Side-chain replacements in a minibinder against a VOC domain-containing protein

A phenylalanine on one strand of the target, a VOC domain-containing protein, lay amid the nonpolar side chains of the binding site, with several lysines and an arginine on the surrounding helices and loops. The binder had 86 residues. All structures and changes in binding described here were computed by a model that assessed predicted interfaces; none was measured.

Target sequence: MLLDHVAIATPDLDQGAAPYVALGLRPEGPDEDVGTQGVRVRAFVVGDTLIELLMPTRPDSPIAGFLEKKGPGLHHTAYRVEHLDAEIERLRGEGARFLSETPGPGRAGTRVVFLHPKWGQGTLIELVEHPTGHPAGDHGAHGQDSTAQNGAAR

Starting binder sequence: GEAERIFNKFANITEDQVPLLQSQLSKFYAKNPGNKEKVISIIERLIERVKGIDPRVEFKLRALLQLAKDAENPKEFKDLASYMYF

Modelled complex:
């Protein structure tokens, strides 16, 4: 199991990025819009892990709601697993609470599930399975309009 | 009523409309805690319309349904729904 990415909610990408730039990190690429979520993303690669800053671009974005309630800060962590269905069954045996017990489509052909924030002690936890042959730390923009058919389990 | 208007507005829901649905359901529930079962019913009916057709929307609606079922009150539903970035 690897830490795949960390998502951080911010009202402003430049202000939210300033600490990471000060640490010596540089953005992976240009900012990306995730129109289906009303979010703009700035990403930093740290080893095999992606740090994603999420800024809302419209009032109905879930990130706007998060900022209203919690302020800027950690939104979720995502953990890369080799065998997502096996991890779901194991965690179900541990009493884990899922938002959905059936994996859904993620970006770039990934399969994802989310653990209920109440079980996650106030943090949203994602489990992500990458298609076979993708290295850890493959960091296209999360939340782009990828379909469930993008390479998952082919 | 308002429940029917929300369902009709989102009857052909696309992925980019899911955040607006979340916001409107949160407001509807907050007006009256007795609206919880109507919120659940709206989401269940929308799932029936997209199931087998749009797996990304279906996945998000099923997550929203679980949050609606697990929330004990409107404030908790709104707080939990704010995590639905995926």
């Amino acid at each position: 199991m690897l830490l795949d990415h960390v998502a951080i909610a911010t009202p402003d990408l430049d202000q939210g990025a300033a600490p990471y730039v000060a640490l010596g990190l540089r953005p992976e690429g240009p900012d990306e819009d995730v129109g289906t979520q009303g979010v703009r993303v700035r990403a930093f690669v740290v080893g095999d892990t992606l740090i994603e800053l999420l800024m809302p671009t419209r009032p109905d974005s879930p990130i706007a709601g998060f900022l209203e309630k919690k302020g800027p800060g950690l939104h979720h962590t995502a953990y890369r697993v080799e065998h997502l269905d096996a991890e779901i069954e194991r965690l179900r045996g541990e009493g884990a609470r899922f938002l959905s017990e059936t994996p859904g489509p993620g970006r770039a052909g990934t399969r994802v599930v989310f653990l209920h924030p109440k079980w996650g002690q106030g943090t949203l936890i994602e489990l992500v399975e990458h298609p076979t042959g993708h290295p850890a730390g493959d960091h296209g923009a999360h939340g782009q309009d990828s379909t469930a058919q993008n390479g998952a389990a082919r | 009523g308002e429940a029917e208007r929300i369902f009709n507005k989102f009857a052909n829901i696309t992925e980019d409309q899911v955040p607006l649905l979340q916001s409107q359901l949160s407001k509807f529930y907050a007006k009256n805690p007795g609206n919880k079962e109507k919120v659940i019913s709206i989401i269940e009916r929308l799932i029936e319309r997209v199931k087998g057709i749009d797996p990304r929307v279906e996945f998000k609606l099923r997550a929203l349904l679980q949050l609606a079922k697990d929330a004990e009150n409107p404030k908790e539903f709104k707080d939990l729904a704010s995590y639905m970035y995926f």

Each variant was made from, and compared with, the best design so far, called the template. All replacements were in the binder.

(1) P55→A left predicted binding about the same. In helix 4, proline had only grazed the target's P105, whereas alanine packed against it. Elsewhere, binder Y83 gained a hydrogen bond to target K70, and binder K78 moved away from target K69. These shifts brought no net advantage, and the starting design remained the template.

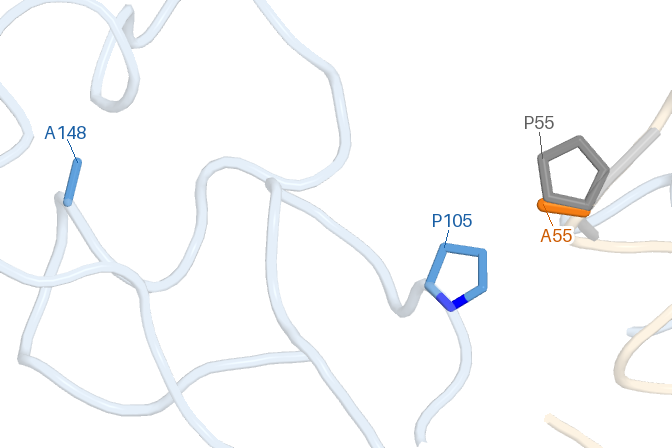
P55→A near target P105 and A148, with the old side chain in gray, the new one in orange and target residues in blue. Only one of the repeated predictions is pictured each time, with dashes for its possible hydrogen bonds; some don't hold up in repeat predictions, and the text doesn't count them.

(2) K78→R was computed to be roughly neutral and was not kept. The helix 5 lysine had packed against the target's K69 despite their like charges. Arginine lost that packing but kept a positive charge nearby, so any repulsion presumably persisted.

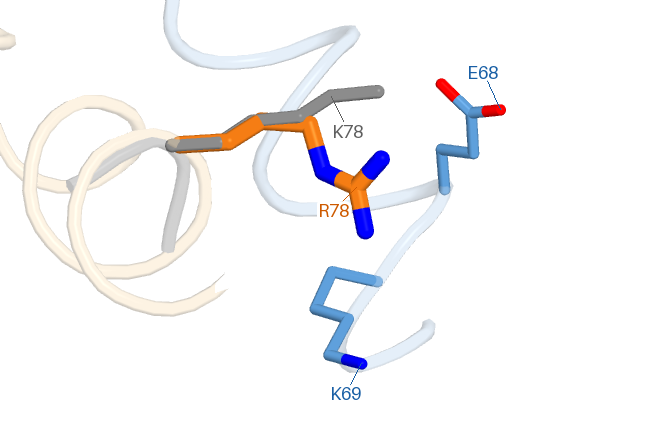
K78→R beside target E68 and K69.

(3) P55→F + F59→Y underperformed in silico and was discarded. F59, in helix 4, had rested on the target's S100, P103, G104, P105, V112 and F114. Tyrosine no longer packed on P103, V112 or F114, perhaps because its hydroxyl suited that nonpolar surface poorly. F55 packed on target P105, while binder D70 lost its contacts with target H116. Neither replacement was tested alone.

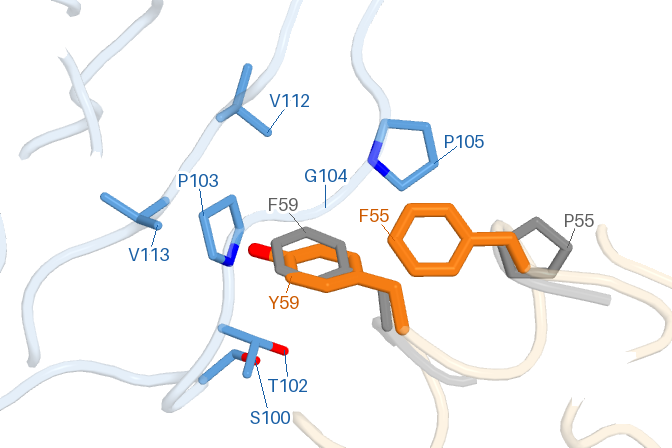
P55→F + F59→Y, with target S100, P103, G104, P105 and V112.

(4) E15→D + R62→N made no appreciable difference to predicted binding, and the template stood. The shorter acid in helix 2 still packed on the target's T36. Position 62, in helix 4, only skimmed target L99 with either side chain, consistent with a peripheral role.

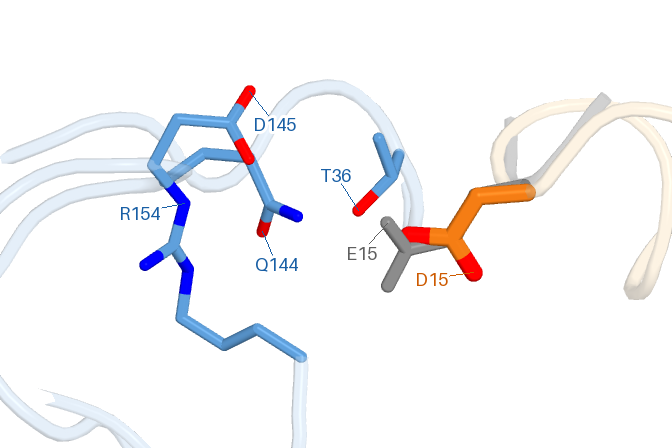
E15→D with target T36, Q144, D145 and R154.

(5) F59→M + A63→G was a poorer predicted binder and was dropped. The model could not place it with confidence, so its contacts were unknown. Methionine removed the flat ring that had covered the target's surface from P103 to F114, and glycine may have loosened helix 4 beside target L99. Either could have contributed.

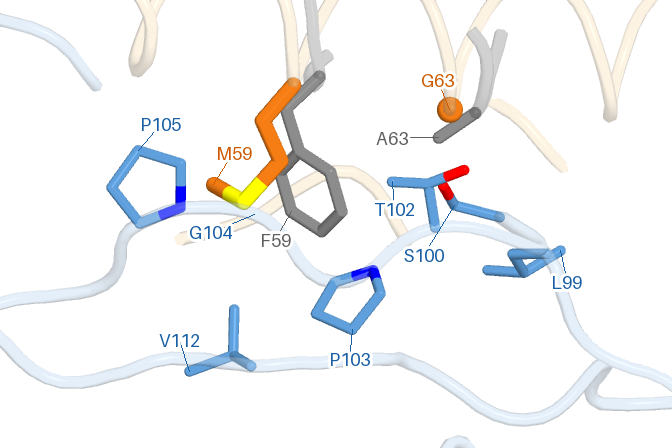
F59→M + A63→G, with target L99, P103, P105 and V112.

(6) D70→G performed about as well as the template in silico and was not adopted. The helix 4 aspartate had formed a salt bridge with the target's R97 and a hydrogen bond with its H116. Glycine gave these up, but its backbone hydrogen-bonded to target K118. Binder E72 and L80 also engaged K118, and binder L67 reached target P117, which may have offset the loss.

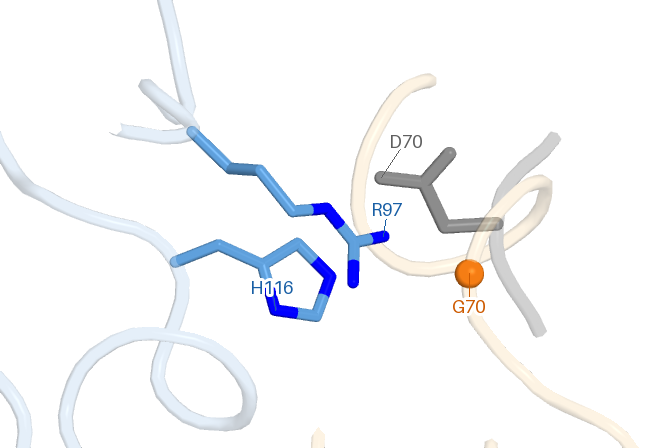
D70→G opposite target R97 and H116.

(7) L80→Y + F86→L was computed to be favorable and became the template. In helix 5, tyrosine preserved the leucine's packing on target H116 and P117 and extended it to K118. At the binder's C-terminus, leucine stayed on target F114 but lost the contact with L99. Its backbone hydrogen bond switched from target Q37 to A153, in a tail that may be flexible. The gain could not be assigned to either replacement alone.

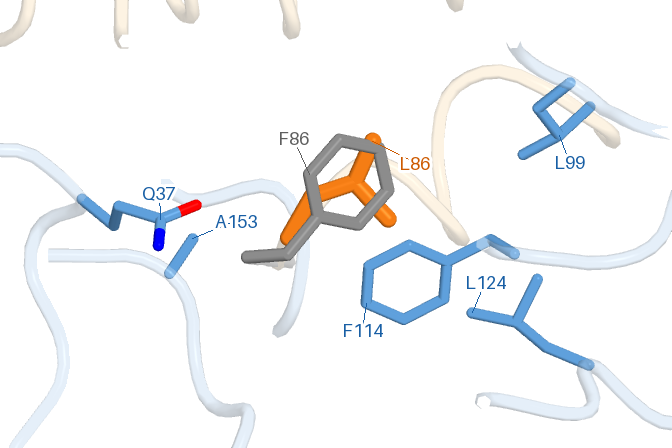
F86→L among target Q37, L99, F114, L124 and A153.

(8) With Y83→F + L86→F, predicted binding was weaker, and the template was retained. In helix 5, F83 kept the packing on target K70, P117 and L124 and added F66, but lacked the hydroxyl that had bonded to the backbone of target G122. Restoring F86 recovered contact with target L99 and lost the bond to A153. The missing hydrogen bonds may have outweighed the added packing, although the two effects were not separated.

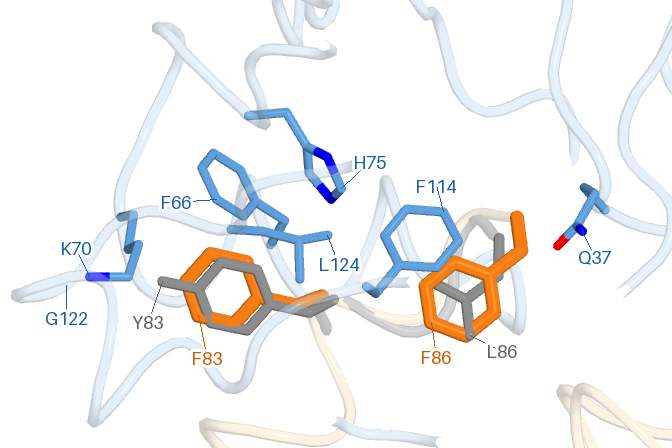
Y83→F + L86→F, with target F66, K70, F114, G122 and L124.

(9) R56→V + Y85→V was far less likely to bind, by the model, and was set aside. R56, in helix 4, had packed on the target's P105 and hydrogen-bonded to its backbone; valine made no lasting contact. Y85, in the terminal loop, had lain against target Q37, V39, L54, I63 and H76, whereas valine reached only P62. Binder L86 also left target F114. The short, branched side chains probably could not span either gap.

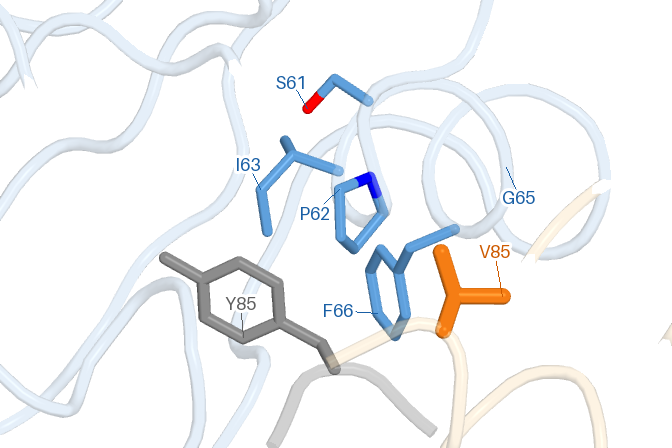
Y85→V, with the old binder laid onto the new pose, near target P62, I63 and F66.

(10) E15→Y + P19→K was computed to be strongly unfavorable and was not carried forward. These helix 2 positions had packed on the target's T36 and on its D60 and P62, respectively. No reliable arrangement of the complex emerged. The larger side chains may have crowded this edge of the site, but there were no contacts to confirm it.

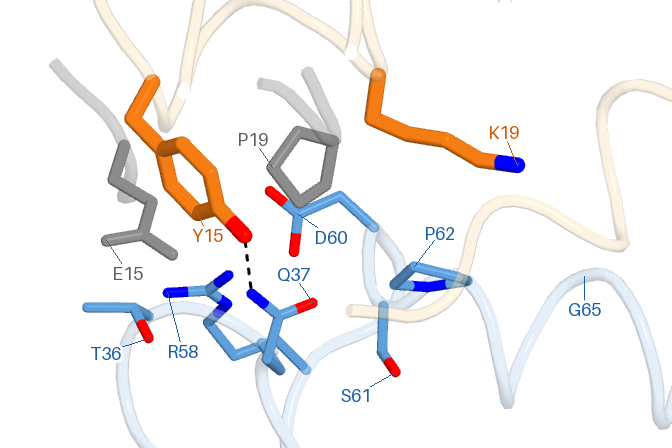
E15→Y + P19→K, with target T36, R58, D60 and P62.

(11) S23→Q outperformed the template in silico and replaced it. Neither serine nor glutamine at this helix 2 position touched the target consistently, so the contacts did not explain the gain. Glutamine generally favors helices more than serine does, making an indirect effect on the binder's fold one possibility.

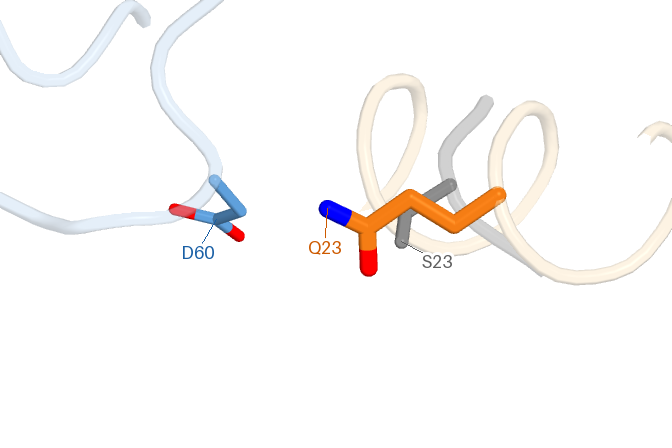
S23→Q near target D60.

(12) P55→A + Q66→E gave a better predicted binder, which became the template. Both helix 4 positions kept their packing, A55 on target P105 and E66 on target L99. Binder D70 gained packing and a salt bridge with target K118. P55→A had been neutral in variant 1, which hinted at a role for the glutamate, though on a different template. Its negative charge may have suited the neighborhood of target R97, but it formed no salt bridge itself.

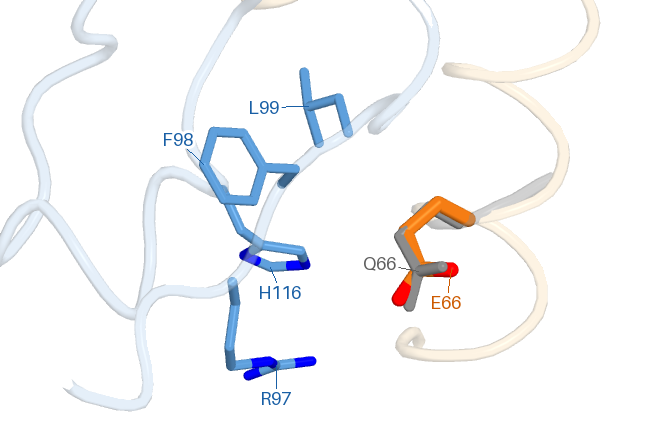
Q66→E with target R97, F98, L99 and H116.

(13) Predicted binding was much weaker with D16→F + M84→E, which was discarded. D16, in helix 2, had only brushed the target's G35, T36 and R58, and M84, in the terminal loop, its Q37 and P62. The variant's placement was uncertain, and those light contacts did not account for so large a loss. An effect on the binder's own fold was possible.

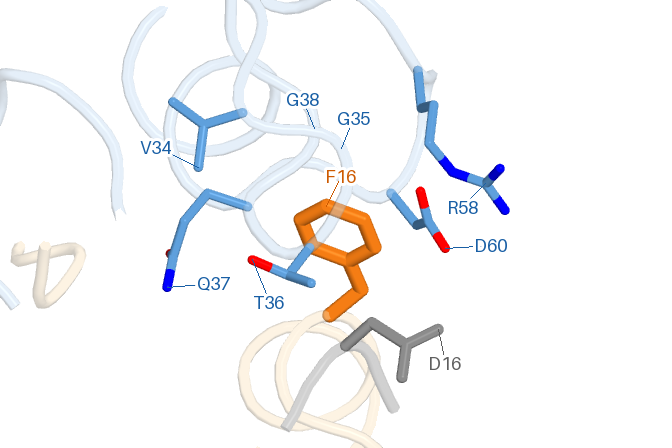
D16→F near target G35, T36, Q37 and R58.

(14) D79→M + Y80→Q underperformed markedly in silico, leaving the template unchanged. D79 had formed a salt bridge with the target's K69, and Y80 now hydrogen-bonded to its K118. The new residues made only glancing contacts and preserved neither bond. Binder S82 also lost a backbone hydrogen bond to target H75, and binder K78 came close to the like-charged target K69. Helix 5 appeared to have lost much of its polar anchoring.

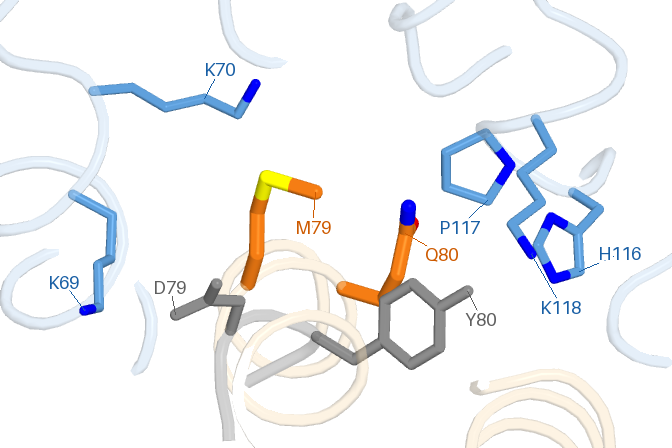
D79→M + Y80→Q, with target K69, K70, H116 and K118.

(15) E15→D + E66→D was a far poorer predicted binder and was not kept. D15 still packed on target T36, and D66 kept target L99 while adding a hydrogen bond to the backbone of S100. However, binder K60 lost its hydrogen bond to target Q37, and binder Y85 left target H76. Because E15→D had been tolerated in variant 4, position 66 was the likelier cause. Aspartate is shorter and less suited to a helix, though the local contacts did not explain the size of the drop.

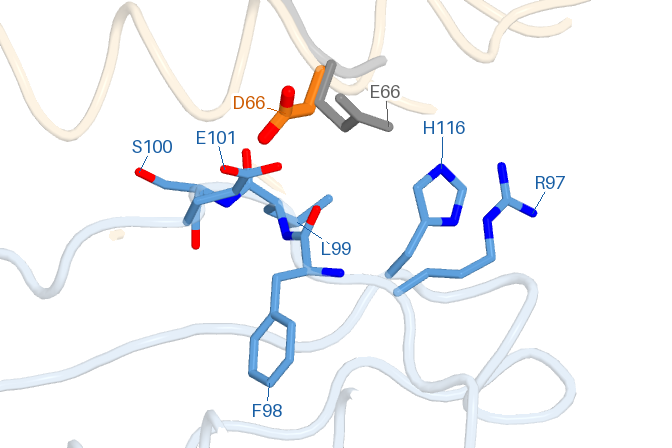
E66→D with target R97, L99, S100 and H116.

(16) E66→R + E76→P was much less likely to bind, by the model, and was also dropped. No trustworthy pose was obtained. Arginine reversed the charge at a position that had packed on target L99, near R97. Proline removed the acid that had paired with target K118 and may have distorted helix 5. Their individual effects remained unresolved.

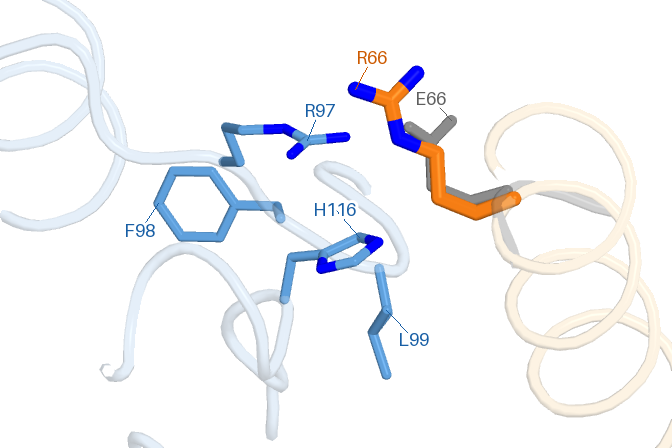
E66→R, with the variant laid onto the earlier design's pose, near target R97, L99 and H116.

The best design overall was variant 12, carrying S23→Q + P55→A + Q66→E + L80→Y + F86→L. It was a far better predicted binder than the starting design, and its interface was modelled with confidence.

Final binder sequence: GEAERIFNKFANITEDQVPLLQQQLSKFYAKNPGNKEKVISIIERLIERVKGIDARVEFKLRALLELAKDAENPKEFKDYASYMYL

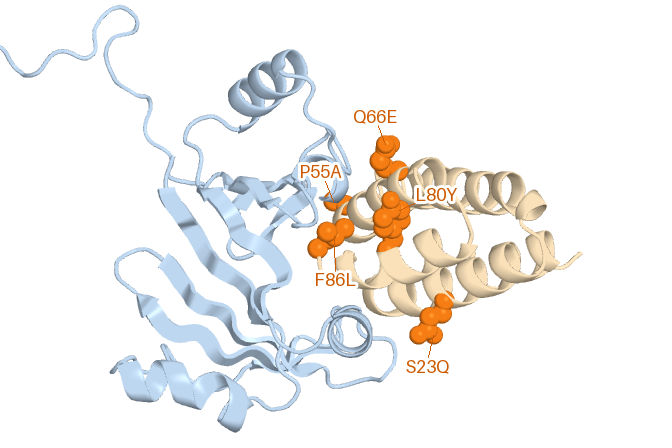
The final complex, with the target in pale blue, the binder in pale orange and side chains that differ from the start as orange spheres.

The predictions favored a binder that covered the target's nonpolar surfaces and met its basic rim with acids and hydrogen-bonding groups, although most evidence came from paired replacements. Helices 4 and 5 and the terminal loop carried the interface. The preferred packing residues were phenylalanine at binder position 59, over target V112 and F114; tyrosine at 85, against target V39, L54 and I63; and leucine at 86, on target F114. A long arginine at 56 reached target P105.

Along the rim, the model favored acids at binder positions 76 and 79, facing target K118 and K69, and hydrogen-bonding tyrosines at 80 and 83. It also favored glutamate at 66, beside target L99, and glutamine at 23, away from direct contact. Binder positions 55, 62, 70 and 78 tolerated the replacements in variants 1, 2, 4 and 6. The predictions argued against shortening 56 and 85, altering the ring at 59, removing the hydroxyl at 83 or the acids facing the target's lysines, placing aspartate or arginine at 66, and adding bulk at 15, 16 and 19.